The target was the HPr-like protein Crh: MVQQKVEVRLKTGLQARPAALFVQEANRFTSDVFLEKDGKKVNAKSIMGLMSLAVSTGTEVTLIAQGEDEQEALEKLAAYVQEEV

The starting nanobody, numbered sequentially along its chain: EVQLVESGGGVVQPGGSLRLSCAASGFTLSEYWNYWYRQAAGIERELIASINTDGKIEYVDSVKGRFTISRDNSENTMYLQMNSLRAEDTGLYYCASADVSGLTLSDDLMYWGQGTLVTVSS

A model of the two together, with the target as the first chain:
Amino acid sequence: MVQQKVEVRLKTGLQARPAALFVQEANRFTSDVFLEKDGKKVNAKSIMGLMSLAVSTGTEVTLIAQGEDEQEALEKLAAYVQEEV
Amino acid sequence: EVQLVESGGGVVQPGGSLRLSCAASGFTLSEYWNYWYRQAAGIERELIASINTDGKIEYVDSVKGRFTISRDNSENTMYLQMNSLRAEDTGLYYCASADVSGLTLSDDLMYWGQGTLVTVSS
């Protein structure tokens, strides 16, 4: 298991289409992936789970990955949420 | 020209049923992620149901077991069957579609309908 705190820098946060793209990318990895905000942990491979966190730009979240490709998953997804558009 | 058009909204008593339709033109629904959102007065839009390009369906917990999303590819239309309606389900219901084939984070690749009103009252 690996984890990293990241600041979400996506213009609209993890909502609408950016959230769909994030979930699509997370599903490319075999590892389990979670996002945690304020003690609430959700499955990052679920669009409903992700949207339930209501993550806005500037919010700090913990990205968690566990599995064979956990390090790659963490690195790719952390870079995604920190990307500015 | 891309267009999404909702229909089927109306006034219904608690416990009743409605079926919403979302007809798409200018693109193929099954090639996009498709959503139903709702918005009650004074509240932000809430994602309530989704169907992705692989056919995976998800619901928010508050509608699970009561609402069913489906898609008819021959008519390029998706549906939301709403059963056991409650007063809290009142709101403006939108369909939306996201083109997730590219990596651009622009909202230009997210399309919205105009909404159809659902009122649940005794």

Every structure and outcome here reflects a prediction model's view of the interface, and none was measured in a lab.

## Mutant 1: positions 31, 98 and 106

The nanobody's changes were glutamate 31 to aspartate in CDR1, with alanine 98 to isoleucine and serine 106 to glycine in CDR3. Glu31 had no consistent partner, while Ala98 rested against target Arg17 and Ser106 grazed it. Given these changes, the model expected essentially unaltered binding, so the starting design remained the template. The contacts of all three positions stayed much the same.

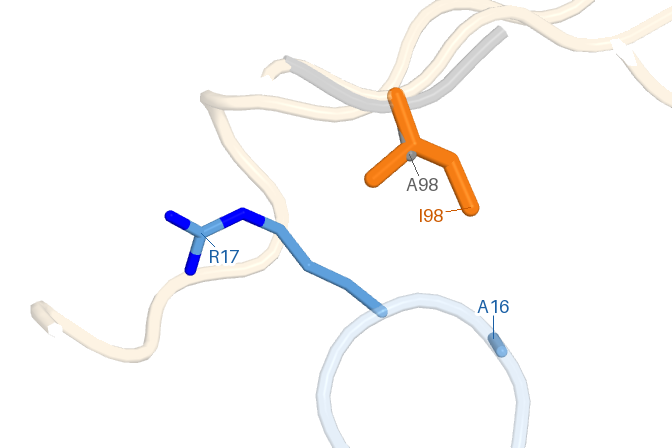
Alanine 98 (gray) to isoleucine (orange), with target Ala16 and Arg17 in blue. The close-ups each come from a single predicted structure, whose polar contacts are dashed; only those that persist from model to model count as bonds in the text.

## Mutant 2: positions 50, 59 and 109

Serine 50 to asparagine and tyrosine 59 to alanine in CDR2 accompanied leucine 109 to phenylalanine in CDR3. Ser50 had brushed target Ile47 and Met48, Tyr59 had brushed Met48, and Leu109 had leaned on Arg17. This mutant was predicted to perform worse than the template and was dropped. It could not be placed confidently on Crh, leaving the cause unclear.

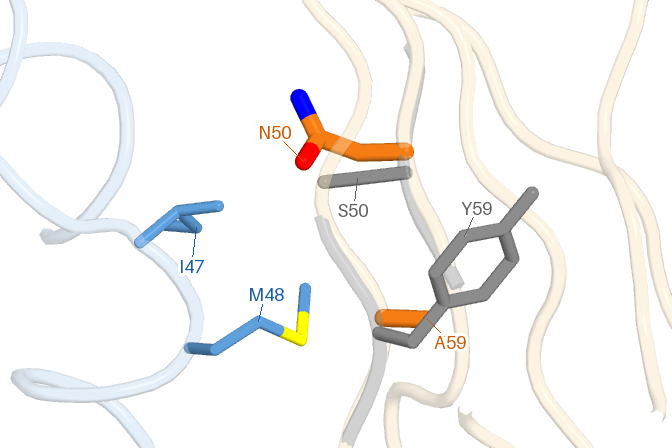
Serine 50 to asparagine and tyrosine 59 to alanine, with target Ile47 and Met48.

## Mutant 3: position 105

Leucine 105 to tryptophan enlarged a CDR3 residue lying against target Tyr80 and Val85. Predicted affinity stayed about the same, and leucine was retained. The indole reached Crh's Leu10, Leu21 and Tyr80, apparently trading one hydrophobic seat for a comparable one.

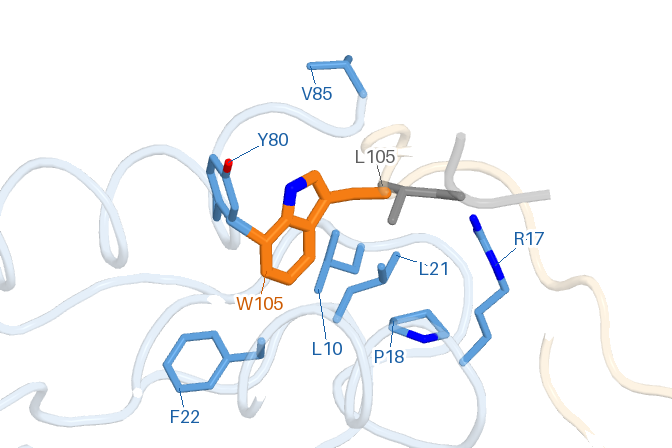
Leucine 105 to tryptophan, with target residues including Leu10, Leu21, Tyr80 and Val85.

## Mutant 4: position 104

Threonine 104 to glutamate changed a CDR3 residue whose backbone hydrogen-bonded to target Arg17. The mutant was expected to roughly keep the template's affinity and was not adopted. The backbone bond persisted, but no salt bridge appeared, which may be why the added charge bought nothing.

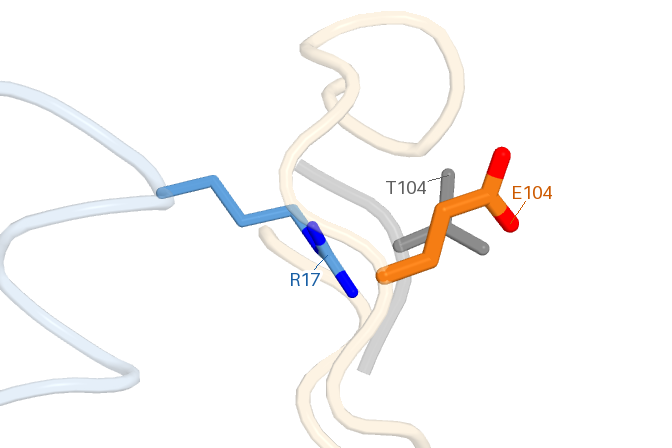
Threonine 104 to glutamate, with target Arg17.

## Mutant 5: position 109

Leucine 109 to glycine removed a CDR3 side chain that pressed against target Arg17. Given this change, the model expected improved binding, and the mutant became the template. Gly109 hardly met the arginine, but the backbone of binder Ser106 now bonded to it. Less bulk or more flexibility probably let the loop settle around Arg17.

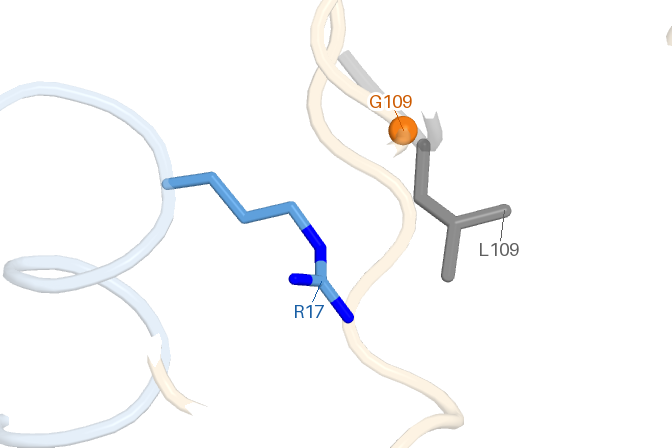
Leucine 109 to glycine, with target Arg17.

## Mutant 6: positions 105, 106 and 109

This mutant combined leucine 105 to isoleucine, serine 106 to leucine and glycine 109 to glutamate. In the template, Leu105 covered target Leu10, Leu21 and Tyr80, Ser106 made its backbone bond to Arg17, and Gly109 skimmed that arginine. The mutant performed worse in the prediction and was set aside.

Ile105 exchanged target Leu21 for Val85, and Leu106 also met Val85 while losing its bond. Binder Asp107 gained a backbone bond to Arg17, but Met110 stopped packing there. The loop seemed to have rearranged, with no single change identifiable as the cause.

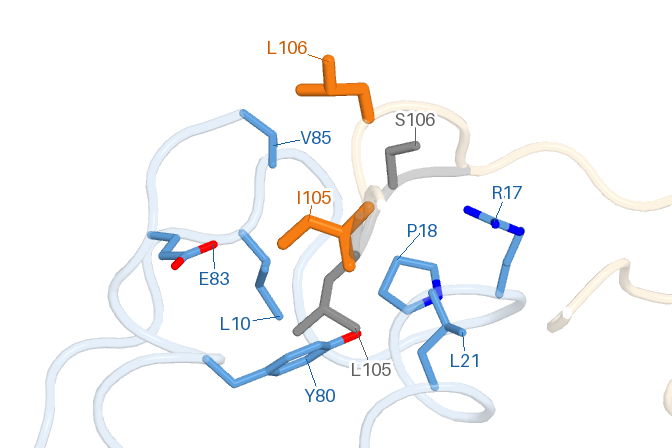
Leucine 105 to isoleucine and serine 106 to leucine, with target residues including Arg17, Leu21, Tyr80 and Val85.

## Mutant 7: position 102

Glycine 102 to aspartate added a side chain where CDR3 lightly touched target Arg17 and Leu21. Predicted affinity went down, so glycine stayed. Asp102 bonded to Arg17 through its backbone, but binder Thr104 and Ser106 lost their equivalent bonds, suggesting that glycine supported a better loop shape.

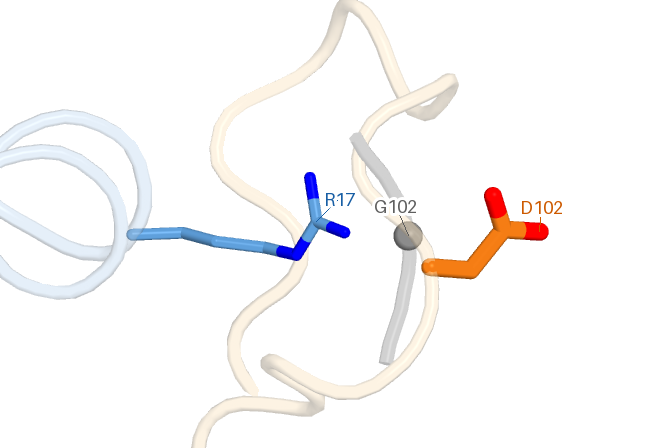
Glycine 102 to aspartate, with target Arg17.

## Mutant 8: positions 98, 103 and 110

Alanine 98 to valine, leucine 103 to phenylalanine and methionine 110 to glutamate were made together in CDR3. Ala98 had contacted target Arg17, Met110 had contacted Ala16 and Arg17, and Leu103 had lacked a stable partner. The mutant was predicted to gain affinity and became the template.

Val98 reached both Ala16 and Arg17, while Phe103 spread across target Leu21, Glu25, Lys76 and Tyr80. Glu110 lay against Arg17 and hydrogen-bonded to its backbone. Binder Tyr35 gained a bond to the Ala16 backbone and packing with Ala16 and Ile47, although Ser106 lost its bond to Arg17. Broader packing and new polar contacts plausibly both helped, but the credit belonged to the set.

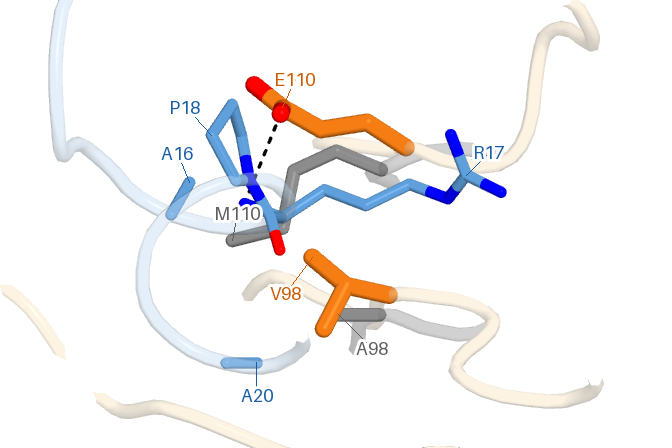
Methionine 110 to glutamate and alanine 98 to valine, with target Ala16, Arg17, Pro18 and Ala20.

## Mutant 9: position 109

Glycine 109 to tryptophan put a large ring where the loop only skimmed target Arg17. With this change, the model expected diminished binding, and glycine was kept. Trp109 rested on the arginine and binder Leu105 reached target Glu83, but Phe103 came away from Crh's Leu21, Glu25 and Lys76. Bulk here seemed to cost packing elsewhere in the loop.

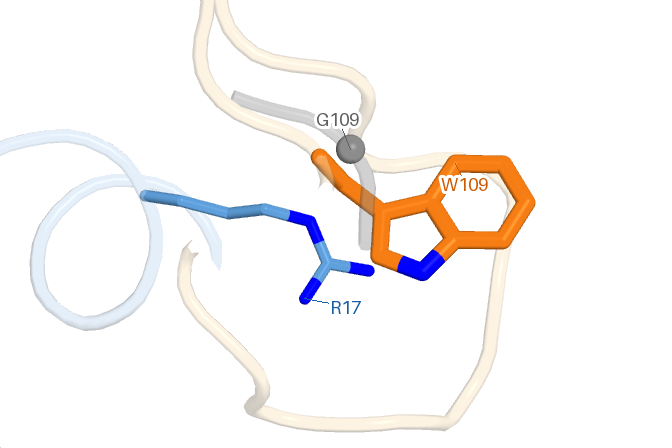
Glycine 109 to tryptophan, with target Arg17.

## Mutant 10: position 58

Glutamate 58 to aspartate shortened a CDR2 side chain that lay along target Ser46, Ile47 and Met48, hydrogen-bonding to Ser46 and the Ile47 backbone. As modelled, the mutant performed worse than the template and was discarded. Asp58 kept only the Met48 contact. Its charge was the same, so the likely problem was reach.

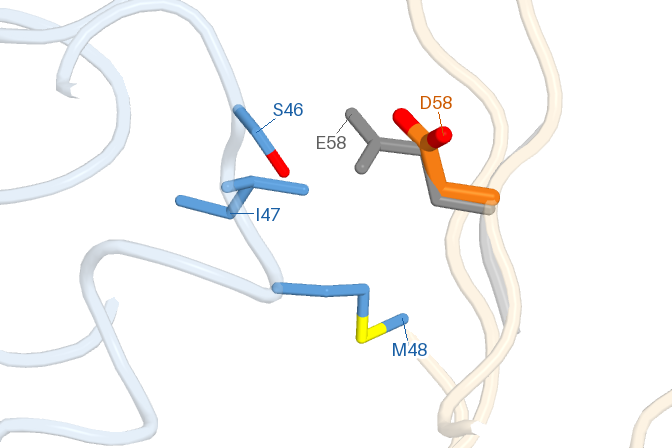
Glutamate 58 to aspartate, with target Ser46, Ile47 and Met48.

## Mutant 11: position 100

Valine 100 to phenylalanine enlarged a CDR3 residue nestled against Ala20, Leu21 and Gln24 on a target helix, with its backbone bonded to Gln24. Predicted affinity fell sharply, and valine stayed. No reliable arrangement of the complex emerged, perhaps because the ring could not fit against the helix.

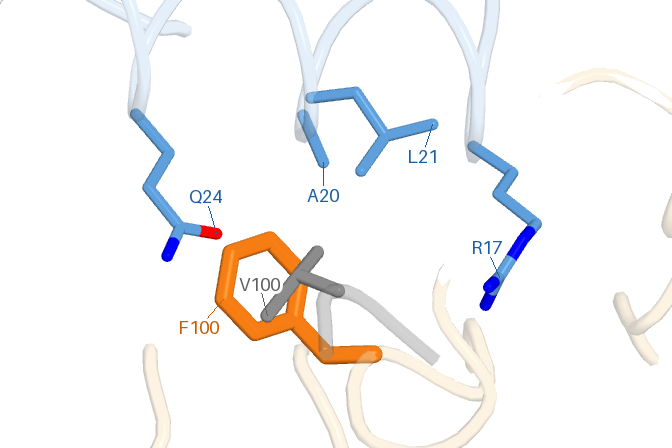
Valine 100 to phenylalanine, with target Arg17, Ala20, Leu21 and Gln24.

## Mutant 12: position 100

Valine 100 to asparagine brought a polar group to the same patch of target Ala20, Leu21 and Gln24. The mutant was expected to lose a great deal of affinity and was rejected. Asn100 added a side-chain bond to Gln24 but left Ala20. Binder Tyr35 also lost its hold on target Ala16, and Glu58 its packing with Ile47. The extra bond apparently could not replace a snug nonpolar fit.

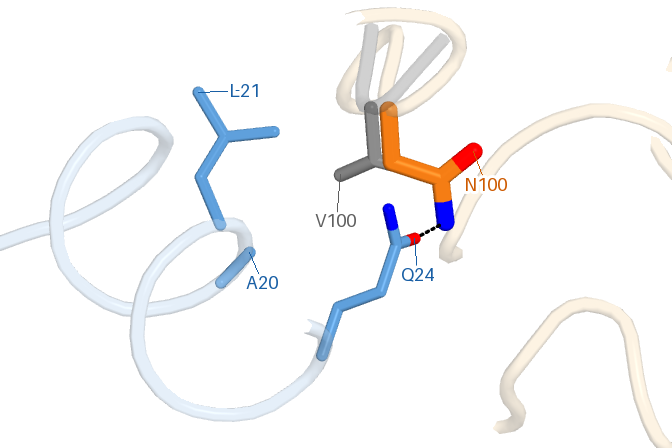
Valine 100 to asparagine, with target Ala20, Leu21 and Gln24.

## Mutant 13: position 59

Tyrosine 59 to asparagine replaced a CDR2 ring in glancing contact with target Met48. Given this change, the model expected much the same binding, and the template stood. Asn59 grazed Met48 too, suggesting that the ring contributed little. Binder Leu105 lost contact with target Tyr80 at no evident cost.

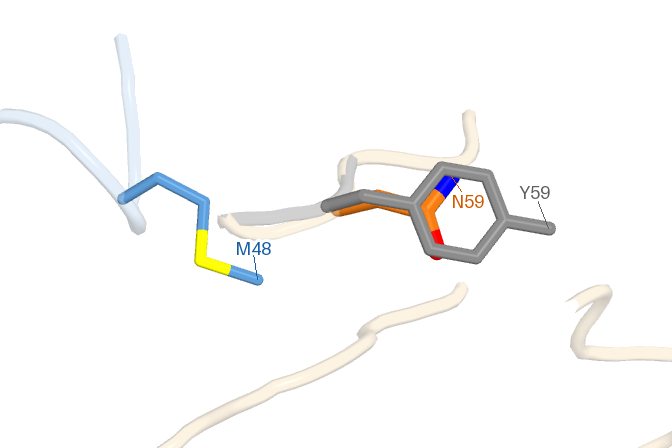
Tyrosine 59 to asparagine, with target Met48.

## Mutant 14: position 107

Aspartate 107 to glycine removed the side chain of a CDR3 residue whose backbone bonded to target Arg17. The mutant was predicted to outperform the template and replaced it. Gly107 kept the bond, and the backbones of binder Leu105 and Ser106 now joined in. Glycine's conformational freedom probably helped turn the loop's carbonyls toward the arginine.

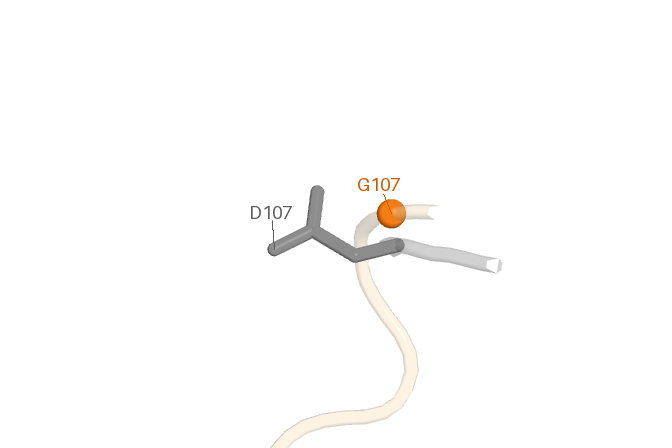
Aspartate 107 to glycine, with no target residue near enough to be drawn.

## Mutant 15: position 104

Threonine 104 to serine trimmed a methyl group from a residue that held target Arg17 through its backbone. Predicted affinity was about level, and threonine remained. Ser104 made the same bond, so the methyl seemed dispensable.

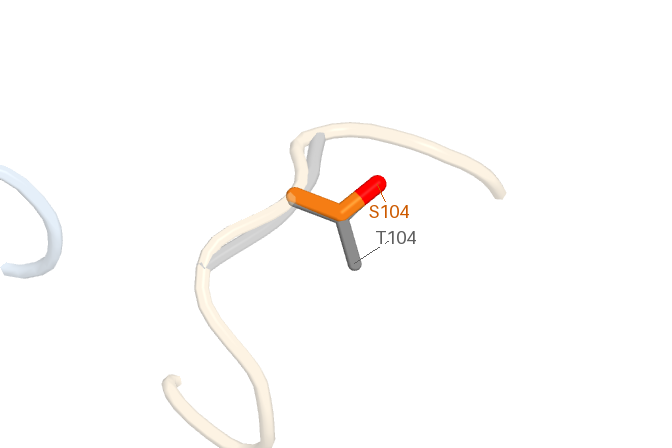
Threonine 104 to serine, with no target residue close enough to show.

## Mutant 16: position 98

Valine 98 to isoleucine lengthened a side chain seated against target Ala16 and Arg17. The mutant was predicted to lose much of its affinity, and valine was retained. Ile98 kept Arg17 but lost Ala16, and binder Ser106 lost its backbone bond. These modest shifts did not fully explain so large a drop. Isoleucine had been tolerated alongside other changes in mutant 1, so the remodelled loop may have left less room.

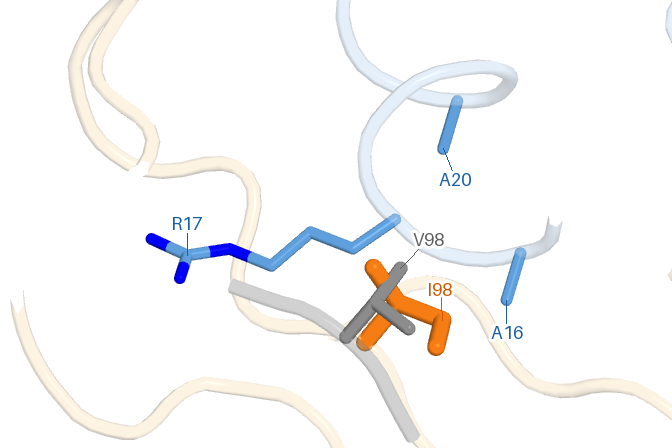
Valine 98 to isoleucine, with target Ala16, Arg17 and Ala20.

## Mutant 17: position 104

Threonine 104 to phenylalanine placed a ring on a stretch of backbone bonded to target Arg17. Here the model expected weaker binding, and the change was dropped. Phe104 merely brushed target Leu21, and both it and Leu105 lost their bonds to Arg17. Binder Trp33 also left target Gln24. Unlike serine or glutamate, the ring probably distorted the loop.

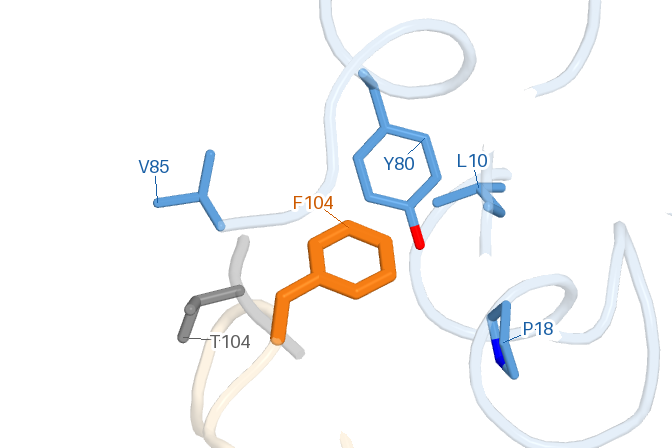
Threonine 104 to phenylalanine, with target Leu10, Pro18, Tyr80 and Val85.

## Mutant 18: position 100

Valine 100 to leucine extended the side chain facing target Ala20, Leu21 and Gln24. In the prediction, this mutant performed far worse than the template and was not kept. Leu100 touched the same residues but lost the backbone bond to Gln24. Binder Trp33 lost Gln24 and Phe103 lost Leu21 and Glu25, although Leu105 gained target Leu10 and Glu83. The longer side chain likely propped the loop away from the helix.

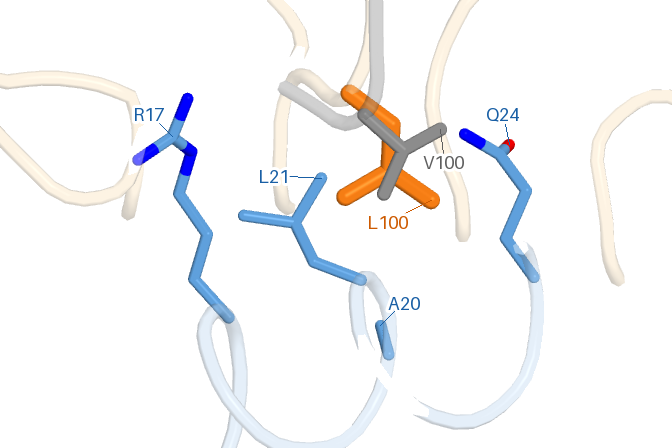
Valine 100 to leucine, with target Arg17, Ala20, Leu21 and Gln24.

## What the predictions favored

The best design was mutant 14, predicted to bind far better than the start. It carried alanine 98 to valine, leucine 103 to phenylalanine, aspartate 107 to glycine, leucine 109 to glycine and methionine 110 to glutamate.

Its sequence: EVQLVESGGGVVQPGGSLRLSCAASGFTLSEYWNYWYRQAAGIERELIASINTDGKIEYVDSVKGRFTISRDNSENTMYLQMNSLRAEDTGLYYCASVDVSGFTLSGDGEYWGQGTLVTVSS

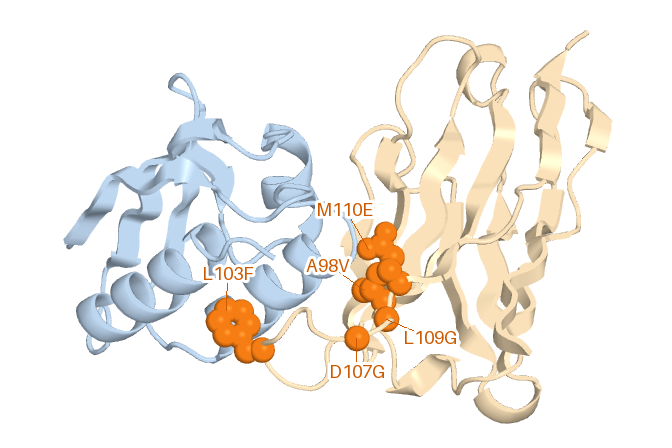
The final complex, with Crh in pale blue, the nanobody in pale orange and the side chains that differ from the start as orange spheres.

The predictions favored a CDR3 that wrapped Crh's Arg17 in backbone hydrogen bonds, from binder Asp99 and residues 104 to 107. Glycine was preferred at 102, 107 and 109, while 104 accepted threonine, serine or glutamate. Valine fitted best at 98 and 100, against the target surface from Ala16 to Gln24. Aromatic Phe103 and hydrogen-bonding Glu110 were favored as a set with Val98, and 105 took either leucine or tryptophan.

Outside CDR3, binder position 58 appeared to need glutamate's reach to bond with target Ser46 and Ile47. Binder Trp33, Tyr35 and Leu47 supplied packing around target Ile47 and Met48, though they were never varied. The predictions argued against aspartate at 58 or 102, bulky rings at 104 or 109, and above all a side chain larger than valine at 98 in the final loop, or a larger or polar one at 100.